# Point mutants of a nanobody against a Dyadobacter colicin-like immunity protein

The target is the self-protective colicin-like immunity protein from *Dyadobacter*.

Target sequence: MVSNLKAQTDNLFQELITLLTAESKFDSYNSQFLQYVQEKHHFIQQNTDEAEVLEAIRGINRYSDEFSFTDINTKKIKVTIDNLYNLANRS

Starting nanobody, numbered sequentially along the chain: QVQLQESGGGLVQAGGSLRLSCTTSGFTHYIAAVSWFRQAPGEEREFVGAIRGSKGRTDYADSVKGRFTISRDNAKNTFYLQMNSLKTEDTAVYYCAKARGPVDNYGVSEFPYWGQGTQVTVSS

This is the structural model for those sequences.
Amino acid sequence: MVSNLKAQTDNLFQELITLLTAESKFDSYNSQFLQYVQEKHHFIQQNTDEAEVLEAIRGINRYSDEFSFTDINTKKIKVTIDNLYNLANRS
Amino acid sequence: QVQLQESGGGLVQAGGSLRLSCTTSGFTHYIAAVSWFRQAPGEEREFVGAIRGSKGRTDYADSVKGRFTISRDNAKNTFYLQMNSLKTEDTAVYYCAKARGPVDNYGVSEFPYWGQGTQVTVSS
Repeated sequence: MVSNLKAQTDNLFQELITLLTAESKFDSYNSQFLQYVQEKHHFIQQNTDEAEVLEAIRGINRYSDEFSFTDINTKKIKVTIDNLYNLANRS
Repeated sequence: QVQLQESGGGLVQAGGSLRLSCTTSGFTHYIAAVSWFRQAPGEEREFVGAIRGSKGRTDYADSVKGRFTISRDNAKNTFYLQMNSLKTEDTAVYYCAKARGPVDNYGVSEFPYWGQGTQVTVSS
């Protein structure tokens, strides 16, 4: 059932985008990661290939290592990305 | 609309220094990362160095490590390549380039955005 998994994935992306929007206000260089995440969210909404979806989420995980976040949101961002990966990897 | 523009090239004697600039424009977000490449006559483009993400981590090709330094100035949307202890083999057209996301290697195919280049000539 793709639709229920899609809804859970969309919720996690929305949470991540909210966190990164706040982080981009503290360090404008983080807007590059925010834009990347938004592009991948759009891609996943239009793509049903499970392997390509998983690779998009793996790309987000790898790219996140290049960015620094505030202490307030670092843990939430990392947990949200981990949850995206675990959800995509279970299907 | 999206542009990368290099400047600061010229003629310099071996042992000298030169600073190149890469100015970005037309993006809807701040740019945290670029890579520098160079191409000597009759050669393929080769990686020189990169600066990445908000962490600002840098990587350099072995041939320039310790002589070249990459930095950036967010207020000016500009990246810099400081080249010290220049050698005649550093003579090339220098390019800045931008990827869409994480880069696993510094192959030219990873970079959809390129400037027009700036010539650096190092005389003996």

All structures and binding outcomes described here are computational predictions rather than measurements.

## 1. Tyr30Ile

The Tyr30Ile mutation in CDR1 is predicted to stabilize binding. The tyrosine rests against target Ser28, and its backbone hydrogen bonds to target Ser31. Isoleucine keeps both interactions and also reaches target Tyr29, which suggests that a compact, branched side chain fits this helical surface better than a long aromatic one. This mutant becomes the current lead.

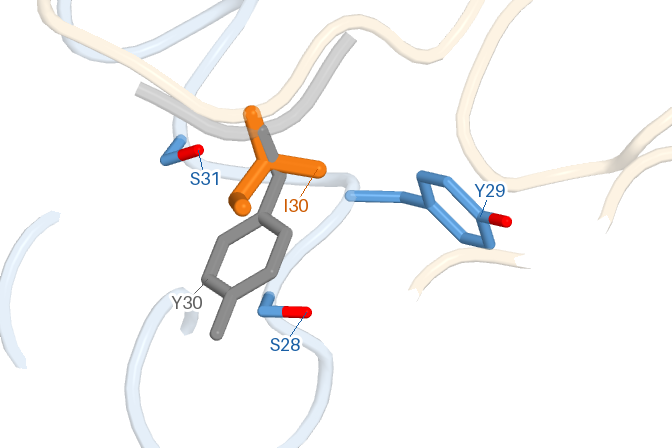
Tyr30Ile beside target Ser28, Tyr29 and Ser31, with the old side chain in gray, the new one in orange and target residues in blue. Each close-up shows one of several predicted models, with close polar atoms joined by dashes; the discussion ignores those that don't recur across predictions.

## 2. Pro102Tyr

Against the target, the Pro102Tyr mutant is predicted to perform far worse than the current lead. The CDR3 proline lies against target Tyr36 and Tyr63. With tyrosine in its place, the nanobody adopts a different pose, in which residue 102 meets target Ser64, Phe69, Thr74 and Lys78. The original aromatic site probably suits the small, rigid proline ring and cannot accommodate the larger residue.

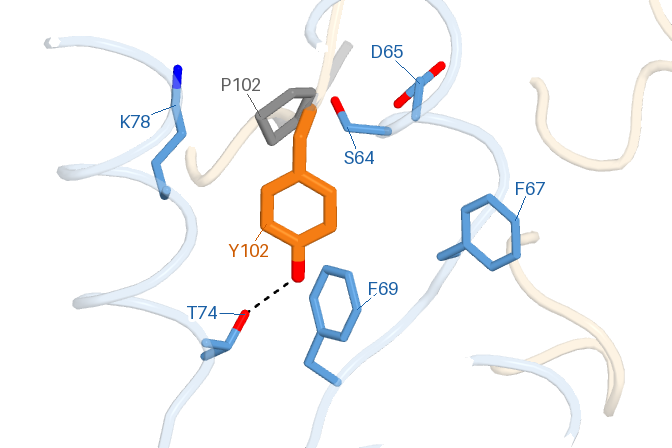
Pro102Tyr with the old binder laid onto the new pose, near target Ser64, Phe69, Thr74 and Lys78.

## 3. Arg52Asn

Arg52Asn amounts to a large predicted setback. The CDR2 arginine lies along target Glu66 and forms a salt bridge with it. Asparagine is shorter and uncharged, so it probably replaces neither interaction. The mutant cannot be placed reliably on the target, however, and its contacts are unknown.

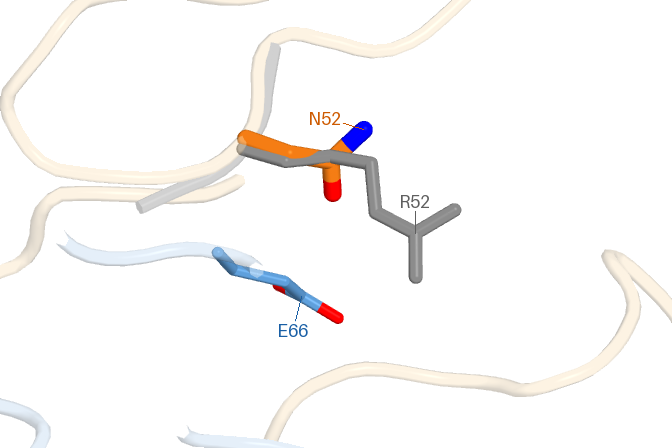
Arg52Asn laid onto the earlier design's pose, with target Glu66.

## 4. Lys55His

The computed verdict on Lys55His is strongly destabilizing for binding. This CDR2 lysine runs along target residues Asp65 to Ser68, hydrogen bonding to the backbone of Asp65 while its own backbone pairs with that of Glu66. No dependable pose emerges for the mutant. A plausible reason is that the short, stiff histidine cannot follow the path of the flexible lysine.

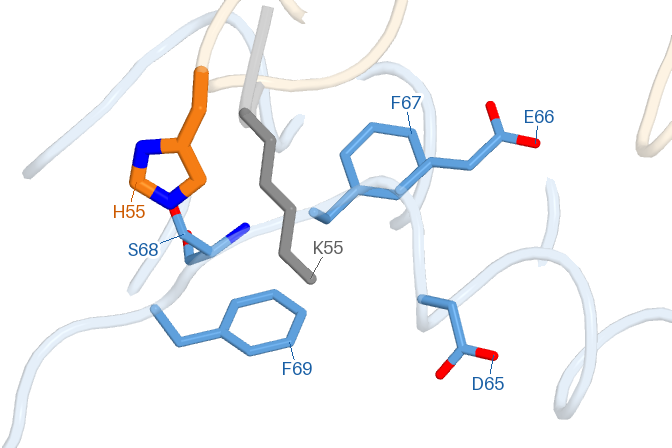
Lys55His laid onto the earlier design's pose, with target residues Asp65 to Phe69.

## 5. Ala33Trp

The Ala33Trp mutant fares far worse than the current lead in the prediction. The CDR1 alanine contacts target Gln32 through a backbone hydrogen bond. With tryptophan the binding mode becomes uncertain, possibly because the indole crowds the interface or distorts the loop.

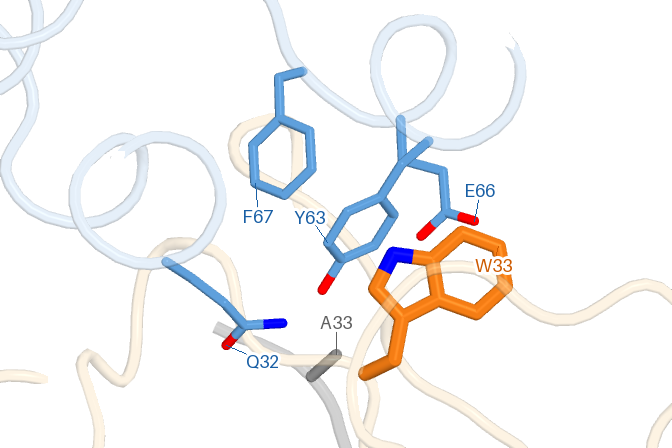
Ala33Trp laid onto the earlier design's pose, with target Gln32, Tyr63, Glu66 and Phe67.

## 6. Ala33Gly

Ala33Gly is a predicted improvement. The alanine's backbone hydrogen bond to target Gln32 gives way to only a glancing contact, so the interactions at this position do not explain the gain. Removing the methyl group may let the loop settle more comfortably, which would agree with the poor result for tryptophan. The current lead now carries Tyr30Ile + Ala33Gly.

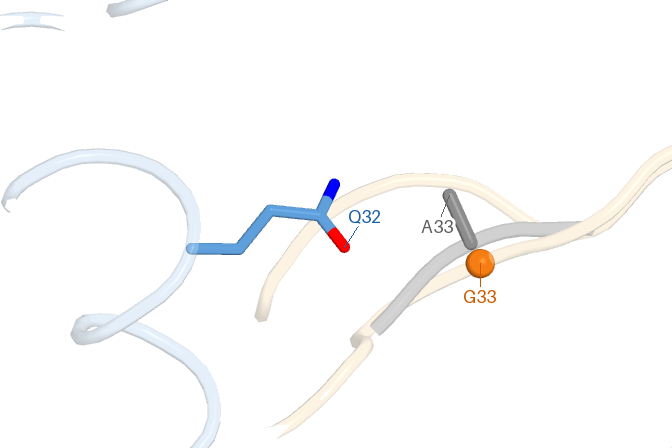
Ala33Gly beside target Gln32.

## 7. Ser54Trp

Ser54Trp is predicted to destabilize binding severely. The CDR2 serine nestles against target Tyr29 and Phe67 and hydrogen bonds to target Asn30 and the Ser68 backbone, while its main chain pairs with that of target Glu66. The mutant yields no trustworthy placement. Tryptophan lacks the hydroxyl and is probably much too large for so enclosed a site.

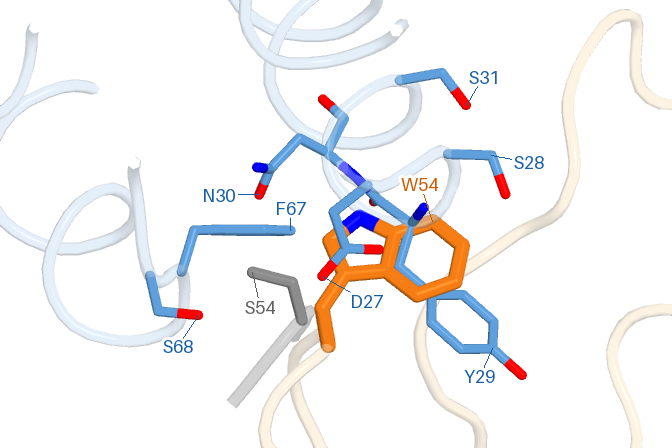
Ser54Trp laid onto the earlier design's pose, with target residues Asp27 to Ser31, Phe67 and Ser68.

## 8. Arg52Lys

Against the target, the Arg52Lys mutant is expected to perform on par with the current lead. Lysine still lies against target Glu66, although the salt bridge is no longer seen. A long, positively charged side chain near the glutamate may therefore be enough, without the exact geometry of arginine. The current lead keeps Arg52.

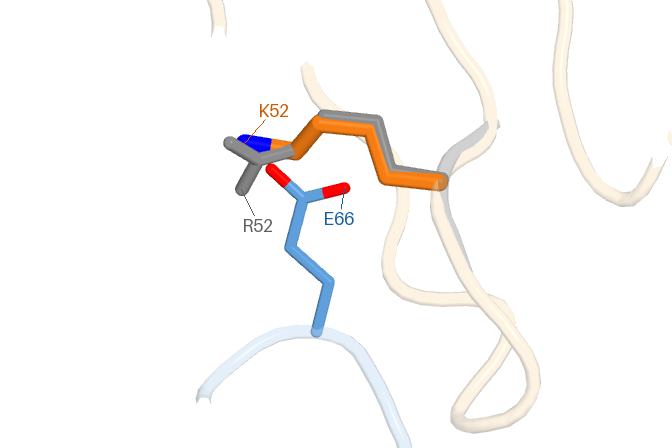
Arg52Lys beside target Glu66.

## 9. His29Val

His29Val comes out as a predicted setback. The CDR1 histidine covers Ser31, Gln32 and Gln35 on a target helix, whereas valine reaches only Ser31 and Gln35. Binder Ala32 also loses its packing against target Gln32. New hydrogen bonds form from binder Thr28 to target Gln35 and from binder Arg72 to target Tyr29, but they apparently do not make up for the poorer coverage of Gln32.

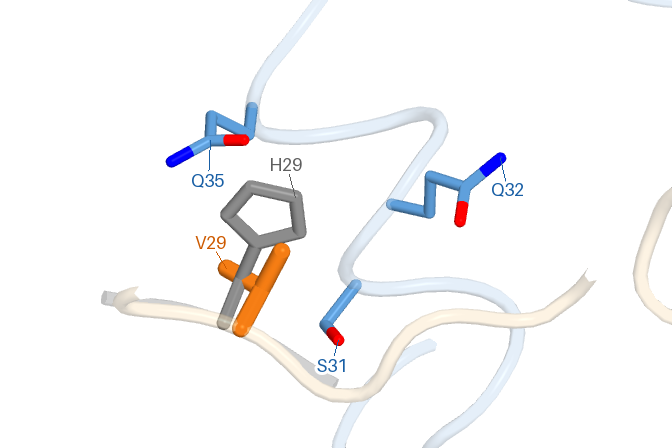
His29Val beside target Ser31, Gln32 and Gln35.

## 10. Ile30Ser

The computed verdict on Ile30Ser is neutral for binding. Serine preserves the contacts with target Ser28 and Tyr29 and the backbone hydrogen bond to target Ser31, and it adds a hydrogen bond to Ser28. Position 30 thus does not seem to require a hydrophobic residue. Isoleucine and serine are both smaller than the original tyrosine and both touch Tyr29, which may matter more. Ile30 stays in the current lead.

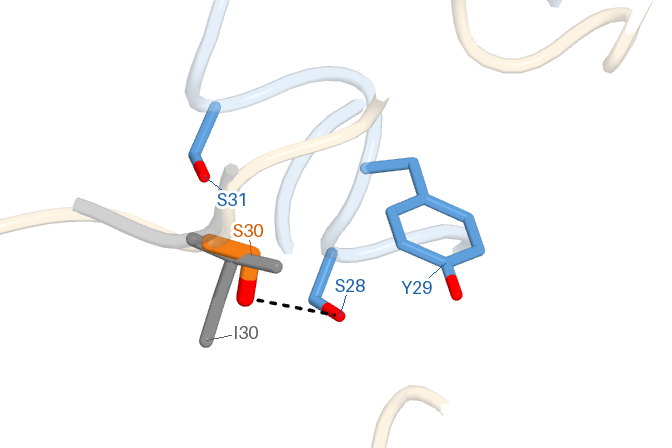
Ile30Ser beside target Ser28, Tyr29 and Ser31.

## 11. Lys55Ala

The Lys55Ala mutant is predicted to bind less well than the current lead. Alanine retains the main-chain hydrogen bond with target Glu66, but loses the bond to the target Asp65 backbone and the packing from Asp65 to Ser68. Together with the histidine result, this suggests that the long lysine side chain contributes in its own right.

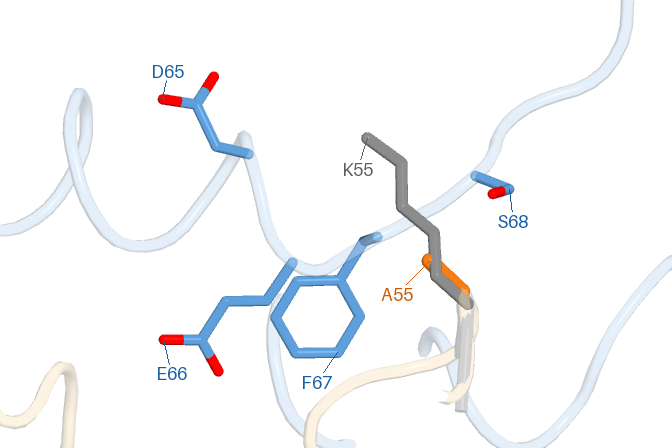
Lys55Ala beside target Asp65, Glu66, Phe67 and Ser68.

## 12. Gly53Ala

For Gly53Ala, the prediction is a major setback. This CDR2 glycine only grazes target Glu66 and Phe67, and the mutant has no well-defined binding mode, so direct contacts explain little. Even a methyl group may be too much here, or the loop may need a backbone conformation that favors glycine. Either effect could displace the neighboring binder residues Arg52, Ser54 and Lys55.

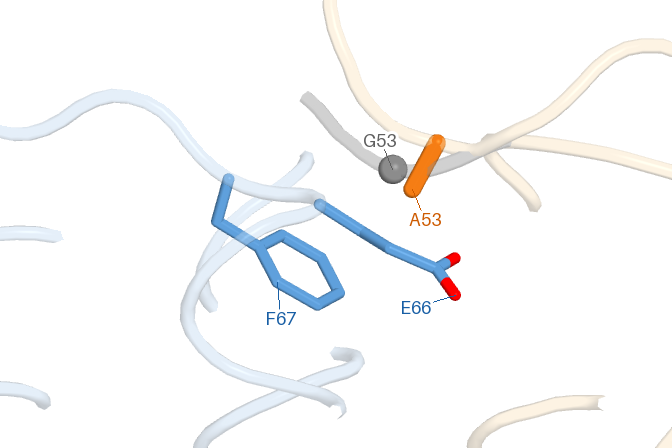
Gly53Ala laid onto the earlier design's pose, with target Glu66 and Phe67.

## 13. Ser54Gly

Ser54Gly is modelled as destabilizing for binding. Glycine keeps the main-chain pairing with target Glu66, but gives up the packing against target Tyr29 and Phe67 and the hydrogen bonds to Asn30 and Ser68. Elsewhere, binder Ala32 and Lys55 stop packing against target Gln32 and Ser68, respectively, and binder Asn74 loses its hydrogen bond to target Ser28, while binder Arg72 gains one to Tyr29. Since tryptophan and glycine both fare poorly, the site appears to favor a small side chain that can hydrogen bond.

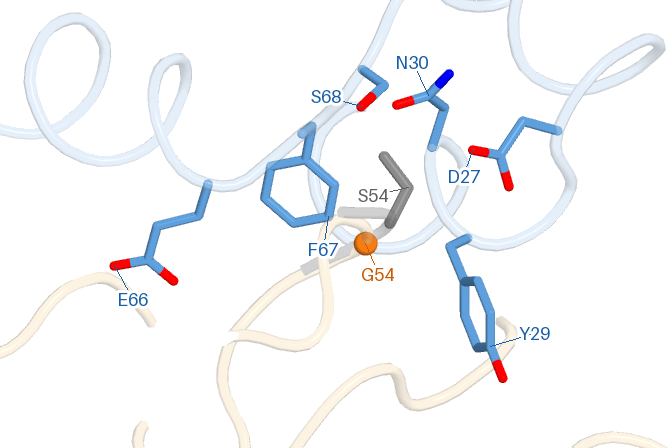
Ser54Gly beside target Tyr29, Asn30, Glu66, Phe67 and Ser68.

## 14. Lys98Ile

In the prediction, the Lys98Ile mutant performs about as well as the current lead. The CDR3 lysine makes only marginal contact with target Gln32, and isoleucine has no persistent contact with the target. The position seems to contribute little to the interface, and the mutation is not carried forward.

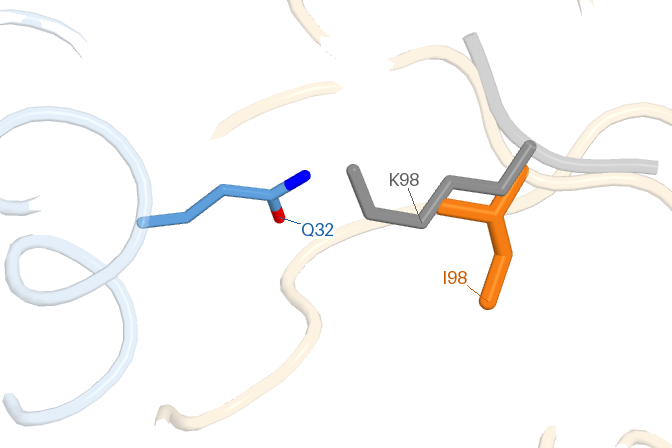
Lys98Ile with target Gln32.

## 15. Arg52Ser

Arg52Ser registers as a computed setback. Serine scarcely reaches target Glu66, so both the packing and the salt bridge disappear. Lysine is tolerated here while serine and asparagine are not, which points to a need for length, positive charge or both. The contacts do not show why asparagine is the more damaging of the two.

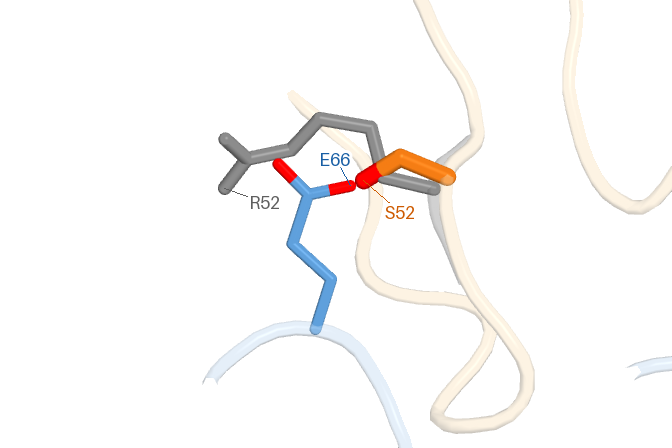
Arg52Ser with target Glu66.

## 16. Gly101Tyr

Gly101Tyr is predicted to destabilize binding. The CDR3 glycine lightly brushes target Tyr36 and Tyr63. Tyrosine makes fuller contact with target Tyr36 and reaches Lys40, but the adjacent binder Pro102 loses its contact with target Gly59. The added ring may shift the proline in its site, at a cost that outweighs the new packing.

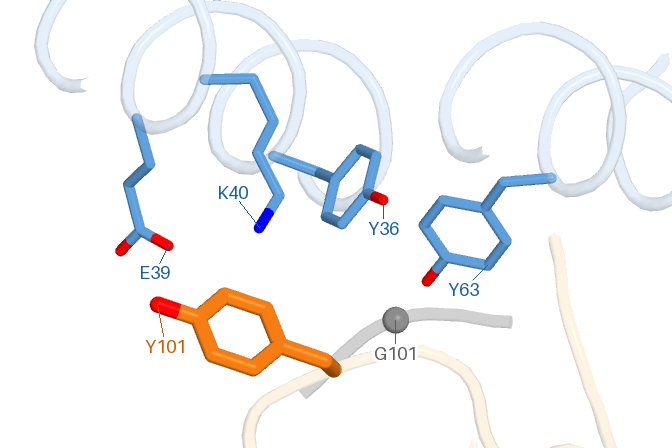
Gly101Tyr beside target Tyr36, Glu39, Lys40 and Tyr63.

## The final design and what the target favors

The best design in the series is Tyr30Ile + Ala33Gly. It is predicted to bind far better than the starting nanobody, and its interface is modelled with moderate confidence.

Final sequence: QVQLQESGGGLVQAGGSLRLSCTTSGFTHIIAGVSWFRQAPGEEREFVGAIRGSKGRTDYADSVKGRFTISRDNAKNTFYLQMNSLKTEDTAVYYCAKARGPVDNYGVSEFPYWGQGTQVTVSS

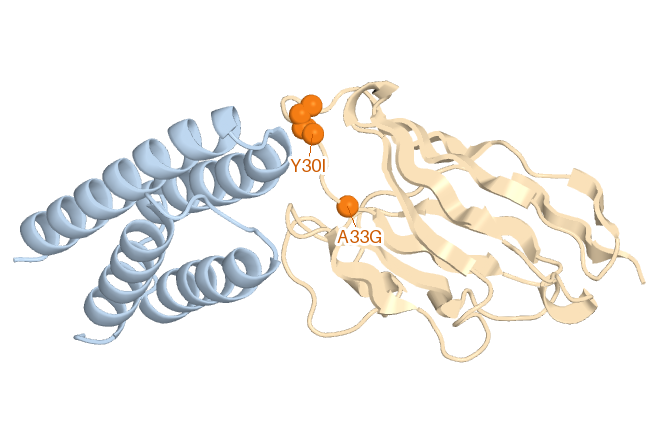
The whole final complex, with the target in pale blue, the binder in pale orange and Tyr30Ile + Ala33Gly marked by orange spheres.

The predictions favor a CDR2 that fits closely against target residues Asp65 to Ser68. This means a long, positive side chain at binder position 52, either arginine or lysine, facing target Glu66. It also means glycine at 53, a small hydrogen-bonding serine at 54 and an extended lysine at 55.

In CDR1, the predictions favor histidine over valine at 29, where it spans target Ser31, Gln32 and Gln35, along with a compact residue such as isoleucine or serine at 30 and glycine at 33. In CDR3 they favor glycine at 101 and proline at 102, which in the final design sits among target Tyr36, Gly59, Arg62 and Tyr63. Binder Asp104 forms a salt bridge with target Arg62, and framework residues Arg72 and Asn74 lie against target Tyr29, although no mutant tests these positions.

The predictions weigh against large aromatic residues at binder positions 33, 54, 101 and 102, against even a methyl group at 53, and against short replacements at 52 and 55 or loss of the serine side chain at 54. Extra contacts alone do not ensure better predicted binding, and a residue that hardly meets the target can still be among the least tolerant of change.